The target is bacterial peptide deformylase.

Target sequence: MAVKDILLLGDPKLYEKSVPVEKSELKELLPQFNLMFETVLDFREKYGAGRAISAPQIGLLKRIVCINIDKPIAIINPELKIPGNEMIELWDDCMSFPNLFVKVKRHKKLTLSFYDLNWEKQTWQLEDDMAELIQHEFDHLDGILAVQRAVDNKSFRWKPSD

Starting minibinder sequence: GDLSDRVRELKGYLSEDYSDKTFRDFERYLREELGIEEIDEDEAGLLAQLFFVYMEEVRERRRR

Structure prediction before any mutation:
Amino acid sequence: MAVKDILLLGDPKLYEKSVPVEKSELKELLPQFNLMFETVLDFREKYGAGRAISAPQIGLLKRIVCINIDKPIAIINPELKIPGNEMIELWDDCMSFPNLFVKVKRHKKLTLSFYDLNWEKQTWQLEDDMAELIQHEFDHLDGILAVQRAVDNKSFRWKPSD
Amino acid sequence: GDLSDRVRELKGYLSEDYSDKTFRDFERYLREELGIEEIDEDEAGLLAQLFFVYMEEVRERRRR
């Protein structure tokens, strides 16, 4: 199986803002969705971690997030609303910096709206772990890496290789 | 049937990564495990979603 090399911290494409998907281009993007789901699965098999990938991480500057926890789910043209001001603090990681944990603050709750692969609008109310995951992946679409959201200059830890 | 045509179309988009057998097995899975006999022409995204779920299940069976 072919797995796209994941762009690493410092690659200029990771800092660019991604553009929305048009419905008319959905079919031509199916190979890219396949690649993203396979990449998440391959990464998890190899390193024991990885639940999601954003399209910029494979060099595709489109507003797409692919997640796979229980099943593969495509999140197209996501929008976030923050319903409150509660925050959580956690150690975050990323495929684009696989040996590093960064401590960040995220909103505890969010409302996510997006289009699925059938181009139907979905709305999820998320909190805690899932809210953190979606905020992480959404930031990629705006060219923001989690290391840019470090709480302070002591908010980095080395992640041992297995 | 229409299912076979839809699966053939999906194969056209994904052909370089998968064998013909993969798509035949996927079609059988849809019919026999999910009871799906038809997919509309405008539901290509739904069919792709089903394929991605199916391939995850295939991948899990191959893991040792």

Every structure and binding outcome here is computed rather than measured.

## Mutant 1: p.Tyr13Thr and p.Phe52Trp

In the starting design, our first baseline, binder Tyr13 in helix 1 rests against target Lys27 and Leu30. Binder Phe52 in helix 3 nestles among target Phe33, Asn34, Phe37, Pro72 and Leu117.

Against the target, this mutant is predicted to perform worse than the baseline. It yields no reliable bound structure. Threonine may be too short or tryptophan too bulky, but their effects cannot be separated.

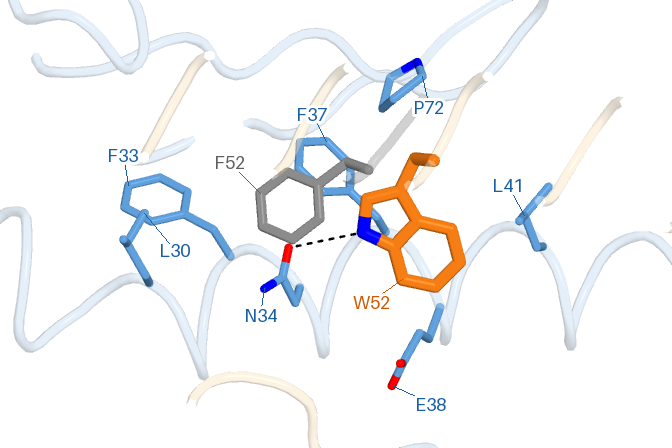
The p.Phe52Trp swap, with the old side chain gray, the new one orange, and target residues including Phe33, Phe37 and Pro72 blue. Only one of the repeated predictions is pictured each time, with dashes for its possible hydrogen bonds; the discussion ignores those that don't recur across predictions.

## Mutant 2: p.Leu46Asp and p.Ala48Val

In binder helix 3, Leu46 grazes target Leu117 and Asn118, while Ala48 sits against target Leu30.

Put simply, the pair is expected to make the binder stick far less tightly. Its placement is uncertain. Aspartate may disturb the helix, or branched valine may crowd a space suited to alanine.

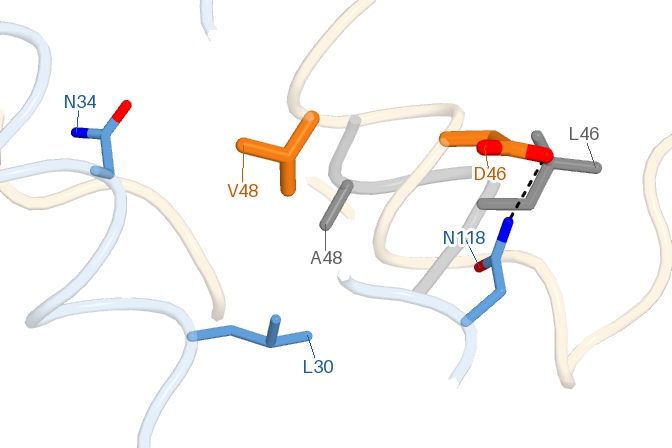
The p.Leu46Asp and p.Ala48Val swaps with target Leu30, Asn34 and Asn118.

## Mutant 3: p.Glu43Thr

Binder Glu43, in the loop before helix 3, only brushes target Asn118.

Computed for this swap: much weaker binding, with no dependable pose. So slight a contact does not explain the loss, though an acidic residue here might stabilize the start of the helix.

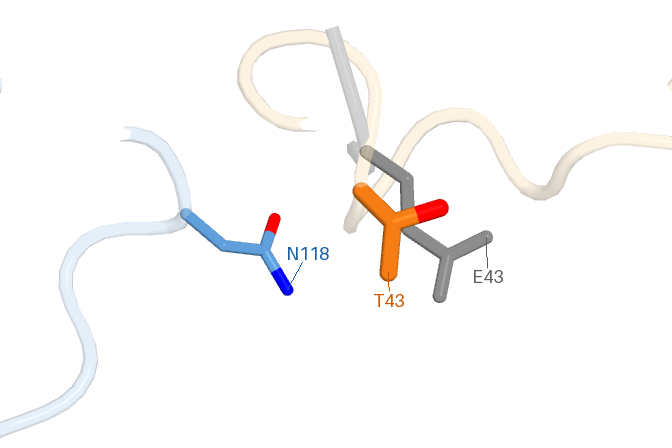
The p.Glu43Thr mutant laid onto the baseline pose, with target Asn118.

## Mutant 4: p.Phe52Asp

This swap replaces the binder ring lying among target Phe33, Asn34, Phe37, Pro72 and Leu117 with a small acid.

The aspartate form is predicted to perform far worse than the baseline. It cannot be placed confidently, but this largely hydrophobic patch probably needs a nonpolar partner and offers little to offset burying a charge.

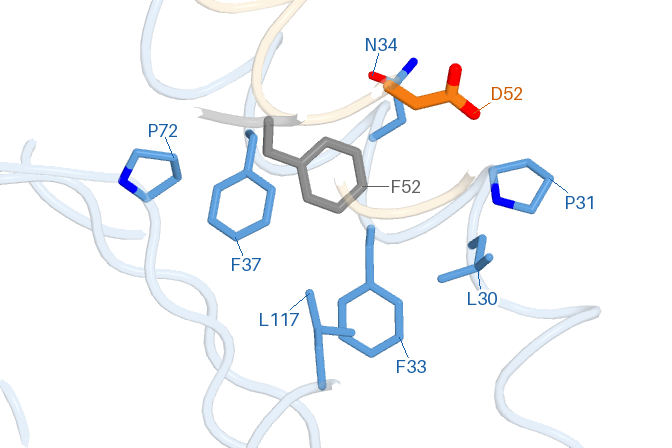
The p.Phe52Asp mutant laid onto the baseline pose, with target Phe33, Phe37, Pro72 and Leu117.

## Mutant 5: p.Arg59Val

Binder Arg59 in helix 3 forms salt bridges with target Glu38, Asp42 and Glu45 and leans on target Leu41.

In short, the modelled binder sticks far less tightly with valine. No trustworthy pose emerges. The likely cause is that valine has neither the charge nor the reach to engage this acidic stretch.

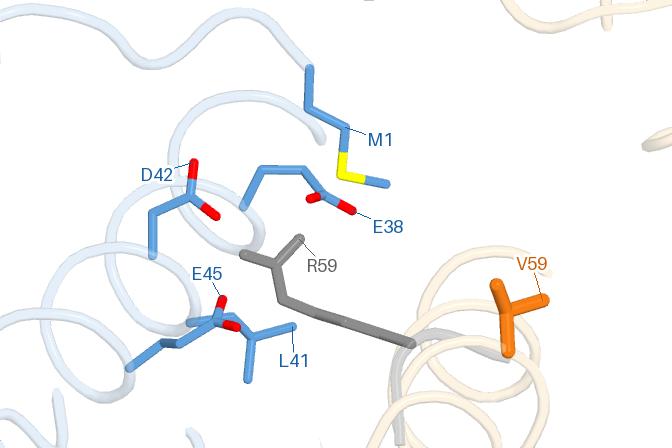
The p.Arg59Val mutant laid onto the baseline pose, with target Glu38, Leu41, Asp42 and Glu45.

## Mutant 6: p.Asp17Phe

Binder Asp17 in helix 1 makes only glancing contact with target Asn34.

Computed for this swap: much tighter binding, so it joins the baseline. Phe17 settles against target Pro31. Elsewhere, binder Tyr13 gains contact with target Glu28, and binder Arg63 forms a salt bridge with target Glu45. Aromatic rings pair well with proline, so the gain plausibly comes from trading an underused charge for nonpolar packing.

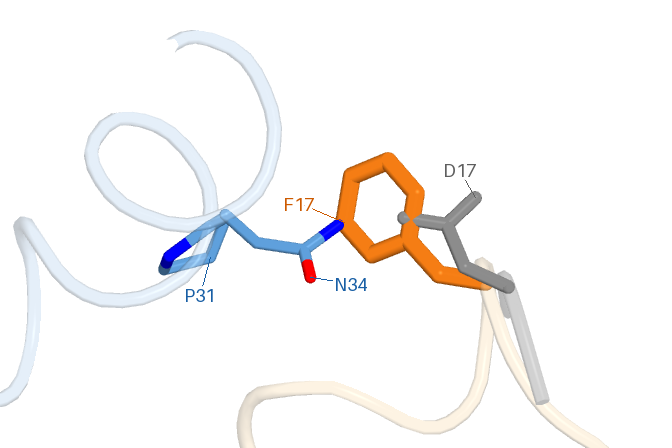
The p.Asp17Phe swap with target Pro31 and Asn34.

## Mutant 7: p.Val53Thr and p.Glu56Ala

In binder helix 3, Val53 contacts target Pro72, while Glu56 lies against target Leu41 and hydrogen-bonds to target Asn68.

Against the target, this form is predicted to perform better, and both swaps carry forward. Thr53 now just skims target Pro72, and Ala56 skims target Leu41 and Pro72. Lighter contacts do not explain the gain. Removing a negative charge near the target's acidic stretch may help, but neither swap is tested alone.

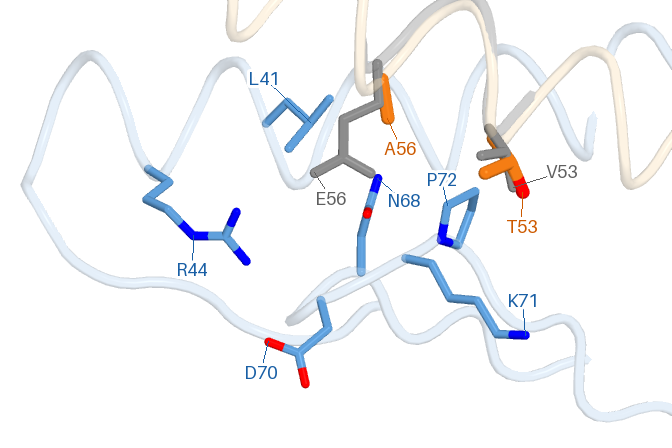
The p.Glu56Ala and p.Val53Thr swaps with target residues including Leu41, Asn68 and Pro72.

## Mutant 8: p.Tyr13Arg and p.Gln49Leu

Binder Tyr13 lies across target Lys27, Glu28 and Leu30. Binder Gln49 in helix 3 hydrogen-bonds to the backbone of target Pro72 and touches target Leu117.

Put simply, these swaps are expected to loosen binding greatly. The pose is unresolved. Arginine could be repelled by target Lys27, and leucine's side chain cannot hydrogen-bond, so either might be responsible.

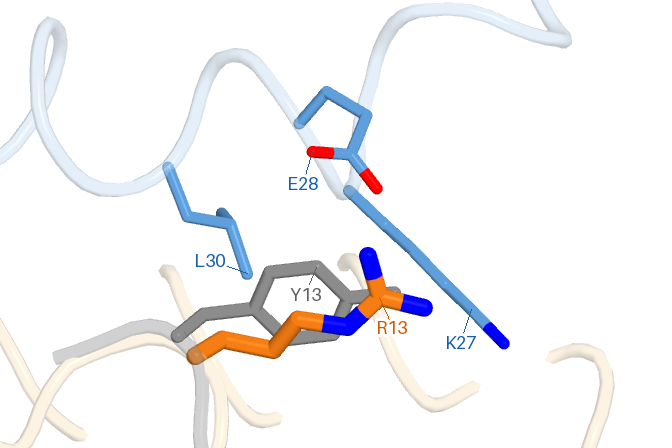
The p.Tyr13Arg swap, with the mutant laid onto the baseline pose beside target Lys27, Glu28 and Leu30.

## Mutant 9: p.Phe17Leu and p.Ala56Ser

In the baseline, binder Phe17 covers target Pro31 and Asn34, and binder Ala56 hardly reaches target Leu41 and Pro72.

Computed for the pair: much weaker binding. Leu17 keeps target Pro31, but both it and binder Leu14 lose target Asn34. Binder Ser56 hydrogen-bonds to target Asn68, and the binder's Gly45 backbone to target Asn118. These new bonds may be too little to repay the lost packing, since polar groups already bond well to water.

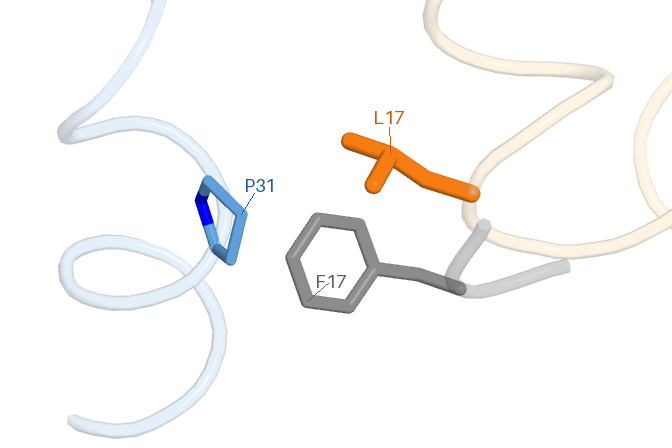
The p.Phe17Leu swap beside target Pro31, with the baseline binder laid onto the mutant's pose.

## Mutant 10: p.Leu14Met and p.Arg59Lys

Binder Leu14 in helix 1 meets target Leu30 and Asn34, while binder Arg59 bridges target Glu38, Asp42 and Glu45.

This form is predicted to fare far worse than the baseline. Met14 keeps leucine's partners, although binder Tyr13 loses target Leu30. Lys59 still touches target Leu41 but retains only the salt bridge to target Glu38. Arginine's broad guanidinium group probably spans the acids better than lysine's amine, though methionine may share the blame.

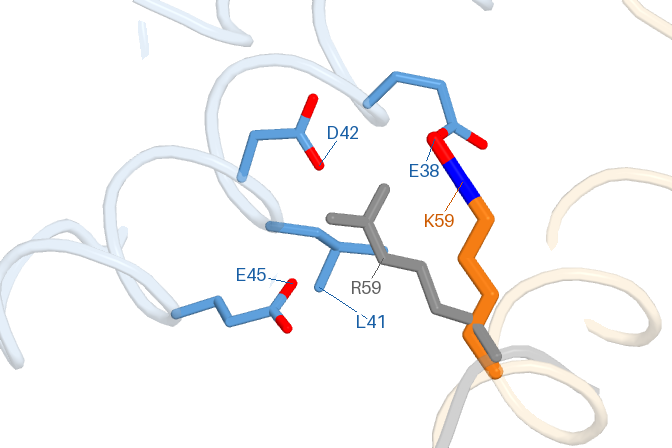
The p.Arg59Lys swap with target Glu38, Leu41, Asp42 and Glu45.

## Mutant 11: p.Tyr13Phe and p.Leu14Gln

Binder Tyr13 contacts target Lys27, Glu28 and Leu30, and its neighbor Leu14 contacts target Leu30 and Asn34.

In plain terms, the modelled mutant sticks far less tightly. Phe13 holds only target Lys27, and Gln14 merely grazes the surface. Binder Phe17 also loses target Pro31 and Asn34, and binder Phe52 loses target Leu30. The missing hydroxyl, the polar glutamine or both may unsettle how helix 1 sits.

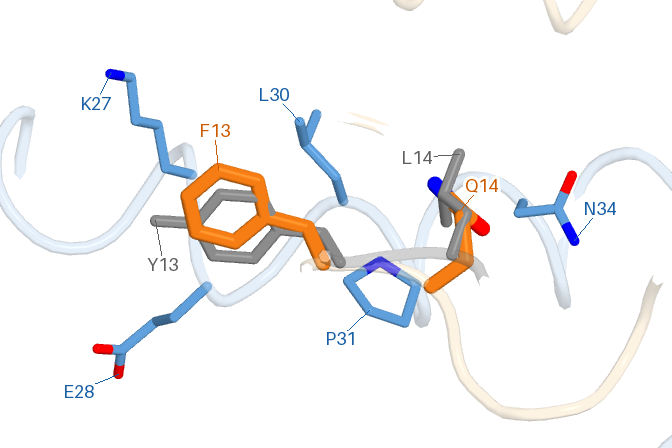
The p.Tyr13Phe and p.Leu14Gln swaps with target Lys27, Glu28, Leu30, Pro31 and Asn34.

## Mutant 12: p.Ala44Phe

Binder Ala44, at the start of helix 3, lightly touches target Lys27.

Computed for this swap: tighter binding, making this the new baseline. Phe44 lies against target Lys27 and Leu30, and the binder's Gly45 backbone gains a hydrogen bond to target Asn118. The ring likely fills open space beside the leucine and the lysine's hydrocarbon stem.

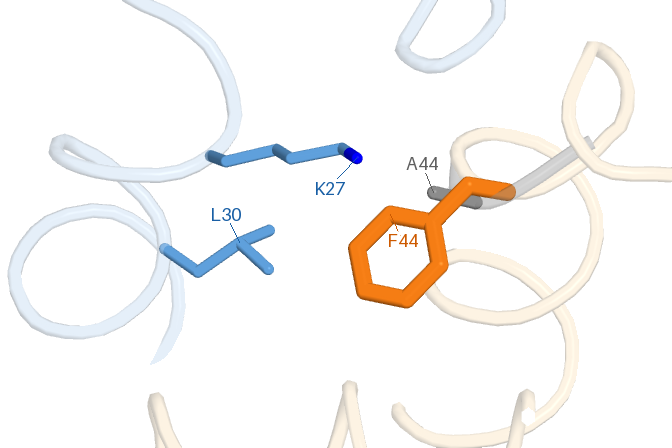
The p.Ala44Phe swap with target Lys27 and Leu30.

## Mutant 13: p.Tyr18Phe and p.Phe52Ile

Binder loop residue Tyr18 both touches and hydrogen-bonds to target Asn34. Binder Phe52 spans target Leu30, Phe33, Asn34, Phe37, Pro72 and Leu117.

Against the target, this form is predicted to perform far worse. Phe18 keeps its contact but loses the hydrogen bond, and Ile52 reaches only target Phe37 and Pro72. Both losses may contribute, with isoleucine apparently too small to cover the patch.

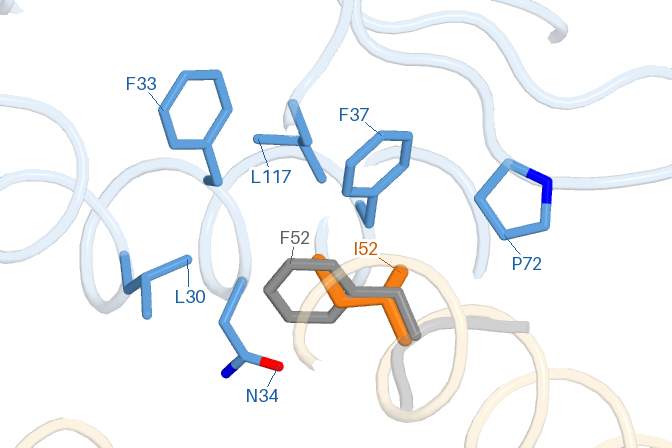
The p.Phe52Ile swap with target Leu30, Phe33, Asn34, Phe37, Pro72 and Leu117.

## Mutant 14: p.Thr53Glu

Binder Thr53 sits just within reach of target Lys71 and Pro72.

Put simply, the binder is expected to stick about as before, and the baseline keeps threonine. Glu53 makes fuller contact with both target residues but forms no salt bridge with the lysine, suggesting that extra packing here is worth little.

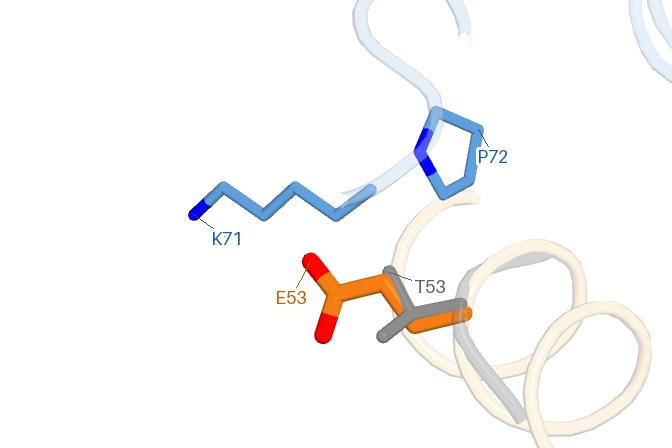
The p.Thr53Glu swap with target Lys71 and Pro72.

## Mutant 15: p.Leu10Trp

Binder Leu10 in helix 1 makes faint contact with target Leu30.

Computed for this swap: much weaker binding. Trp10 presses on target Leu30, and other contacts appear, including hydrogen bonds to target Glu38. However, binder Tyr13, Ala48 and Gln49 lose target Glu28, Leu30 and Leu117, respectively. The bulky ring may win its contact by displacing better ones.

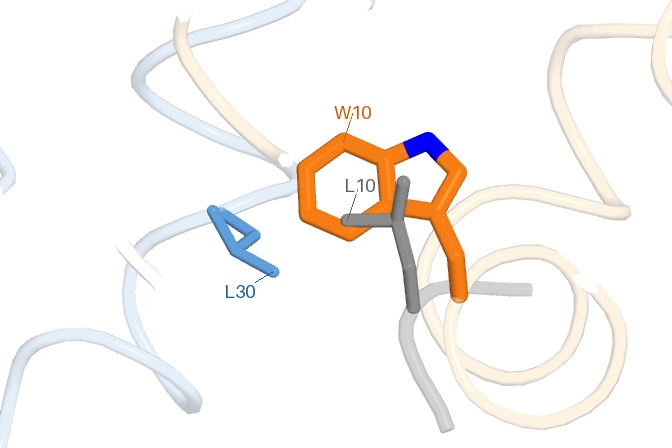
The p.Leu10Trp swap with target Leu30.

## Mutant 16: p.Tyr18Val

This swap shortens binder Tyr18, which rests on target Asn34 and hydrogen-bonds to it.

The valine form is predicted to perform worse than the baseline. Val18 makes no lasting target contact. Binder Leu14 gains target Pro31, while binder Ala48 loses target Leu30. Like phenylalanine earlier, valine lacks the hydroxyl, and it probably lacks the reach as well.

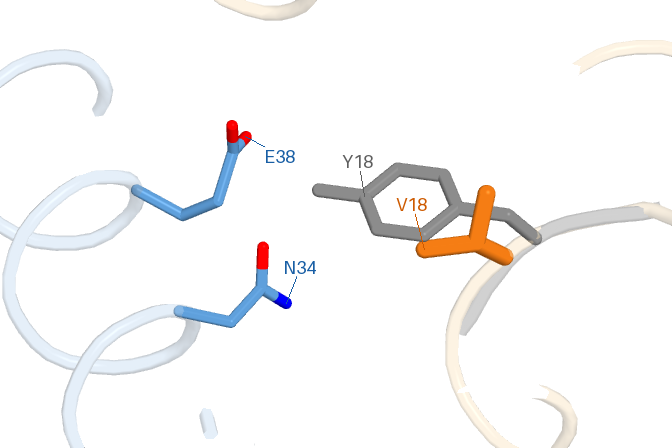
The p.Tyr18Val swap with target Asn34 and Glu38.

## The resulting design

The best design overall is mutant 12, carrying p.Asp17Phe, p.Ala44Phe, p.Val53Thr and p.Glu56Ala. Its interface is confidently modelled, and its predicted binding is far better than the starting design's.

Final sequence: GDLSDRVRELKGYLSEFYSDKTFRDFERYLREELGIEEIDEDEFGLLAQLFFTYMAEVRERRRR

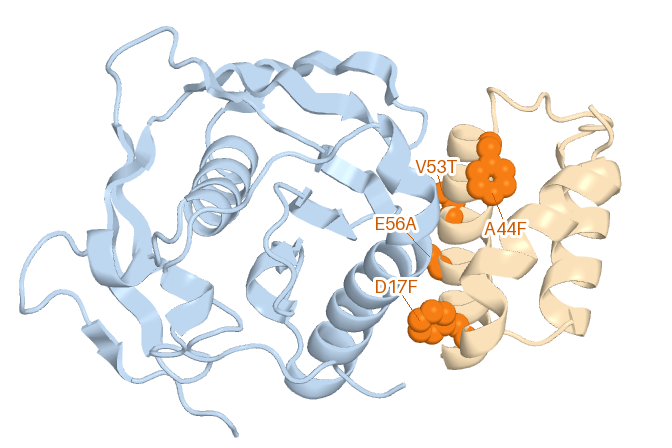
The final complex, with the target pale blue, the binder pale orange, and side chains that differ from the start as orange spheres.

The predictions favor a binder that covers the target's helical surface from Lys27 to Phe37 with aromatic and nonpolar side chains. Binder Phe52 fills the central hydrophobic patch, Phe17 covers target Pro31, and binder Tyr13, Leu14, Phe44 and Ala48 surround target Leu30. For polar contacts, they favor binder Arg59 facing target Glu38, Asp42 and Glu45, binder Tyr18 bonding to target Asn34, and binder Gln49 bonding to the backbone of target Pro72. The preferences at binder positions 13, 14, 48 and 49 are less certain because they rest on paired swaps.

Binder position 53 appears tolerant. Elsewhere in the binder, the predictions argue against an acid at 17 or 52, a shorter side chain at 18 or 59, tryptophan at 10 and threonine at 43.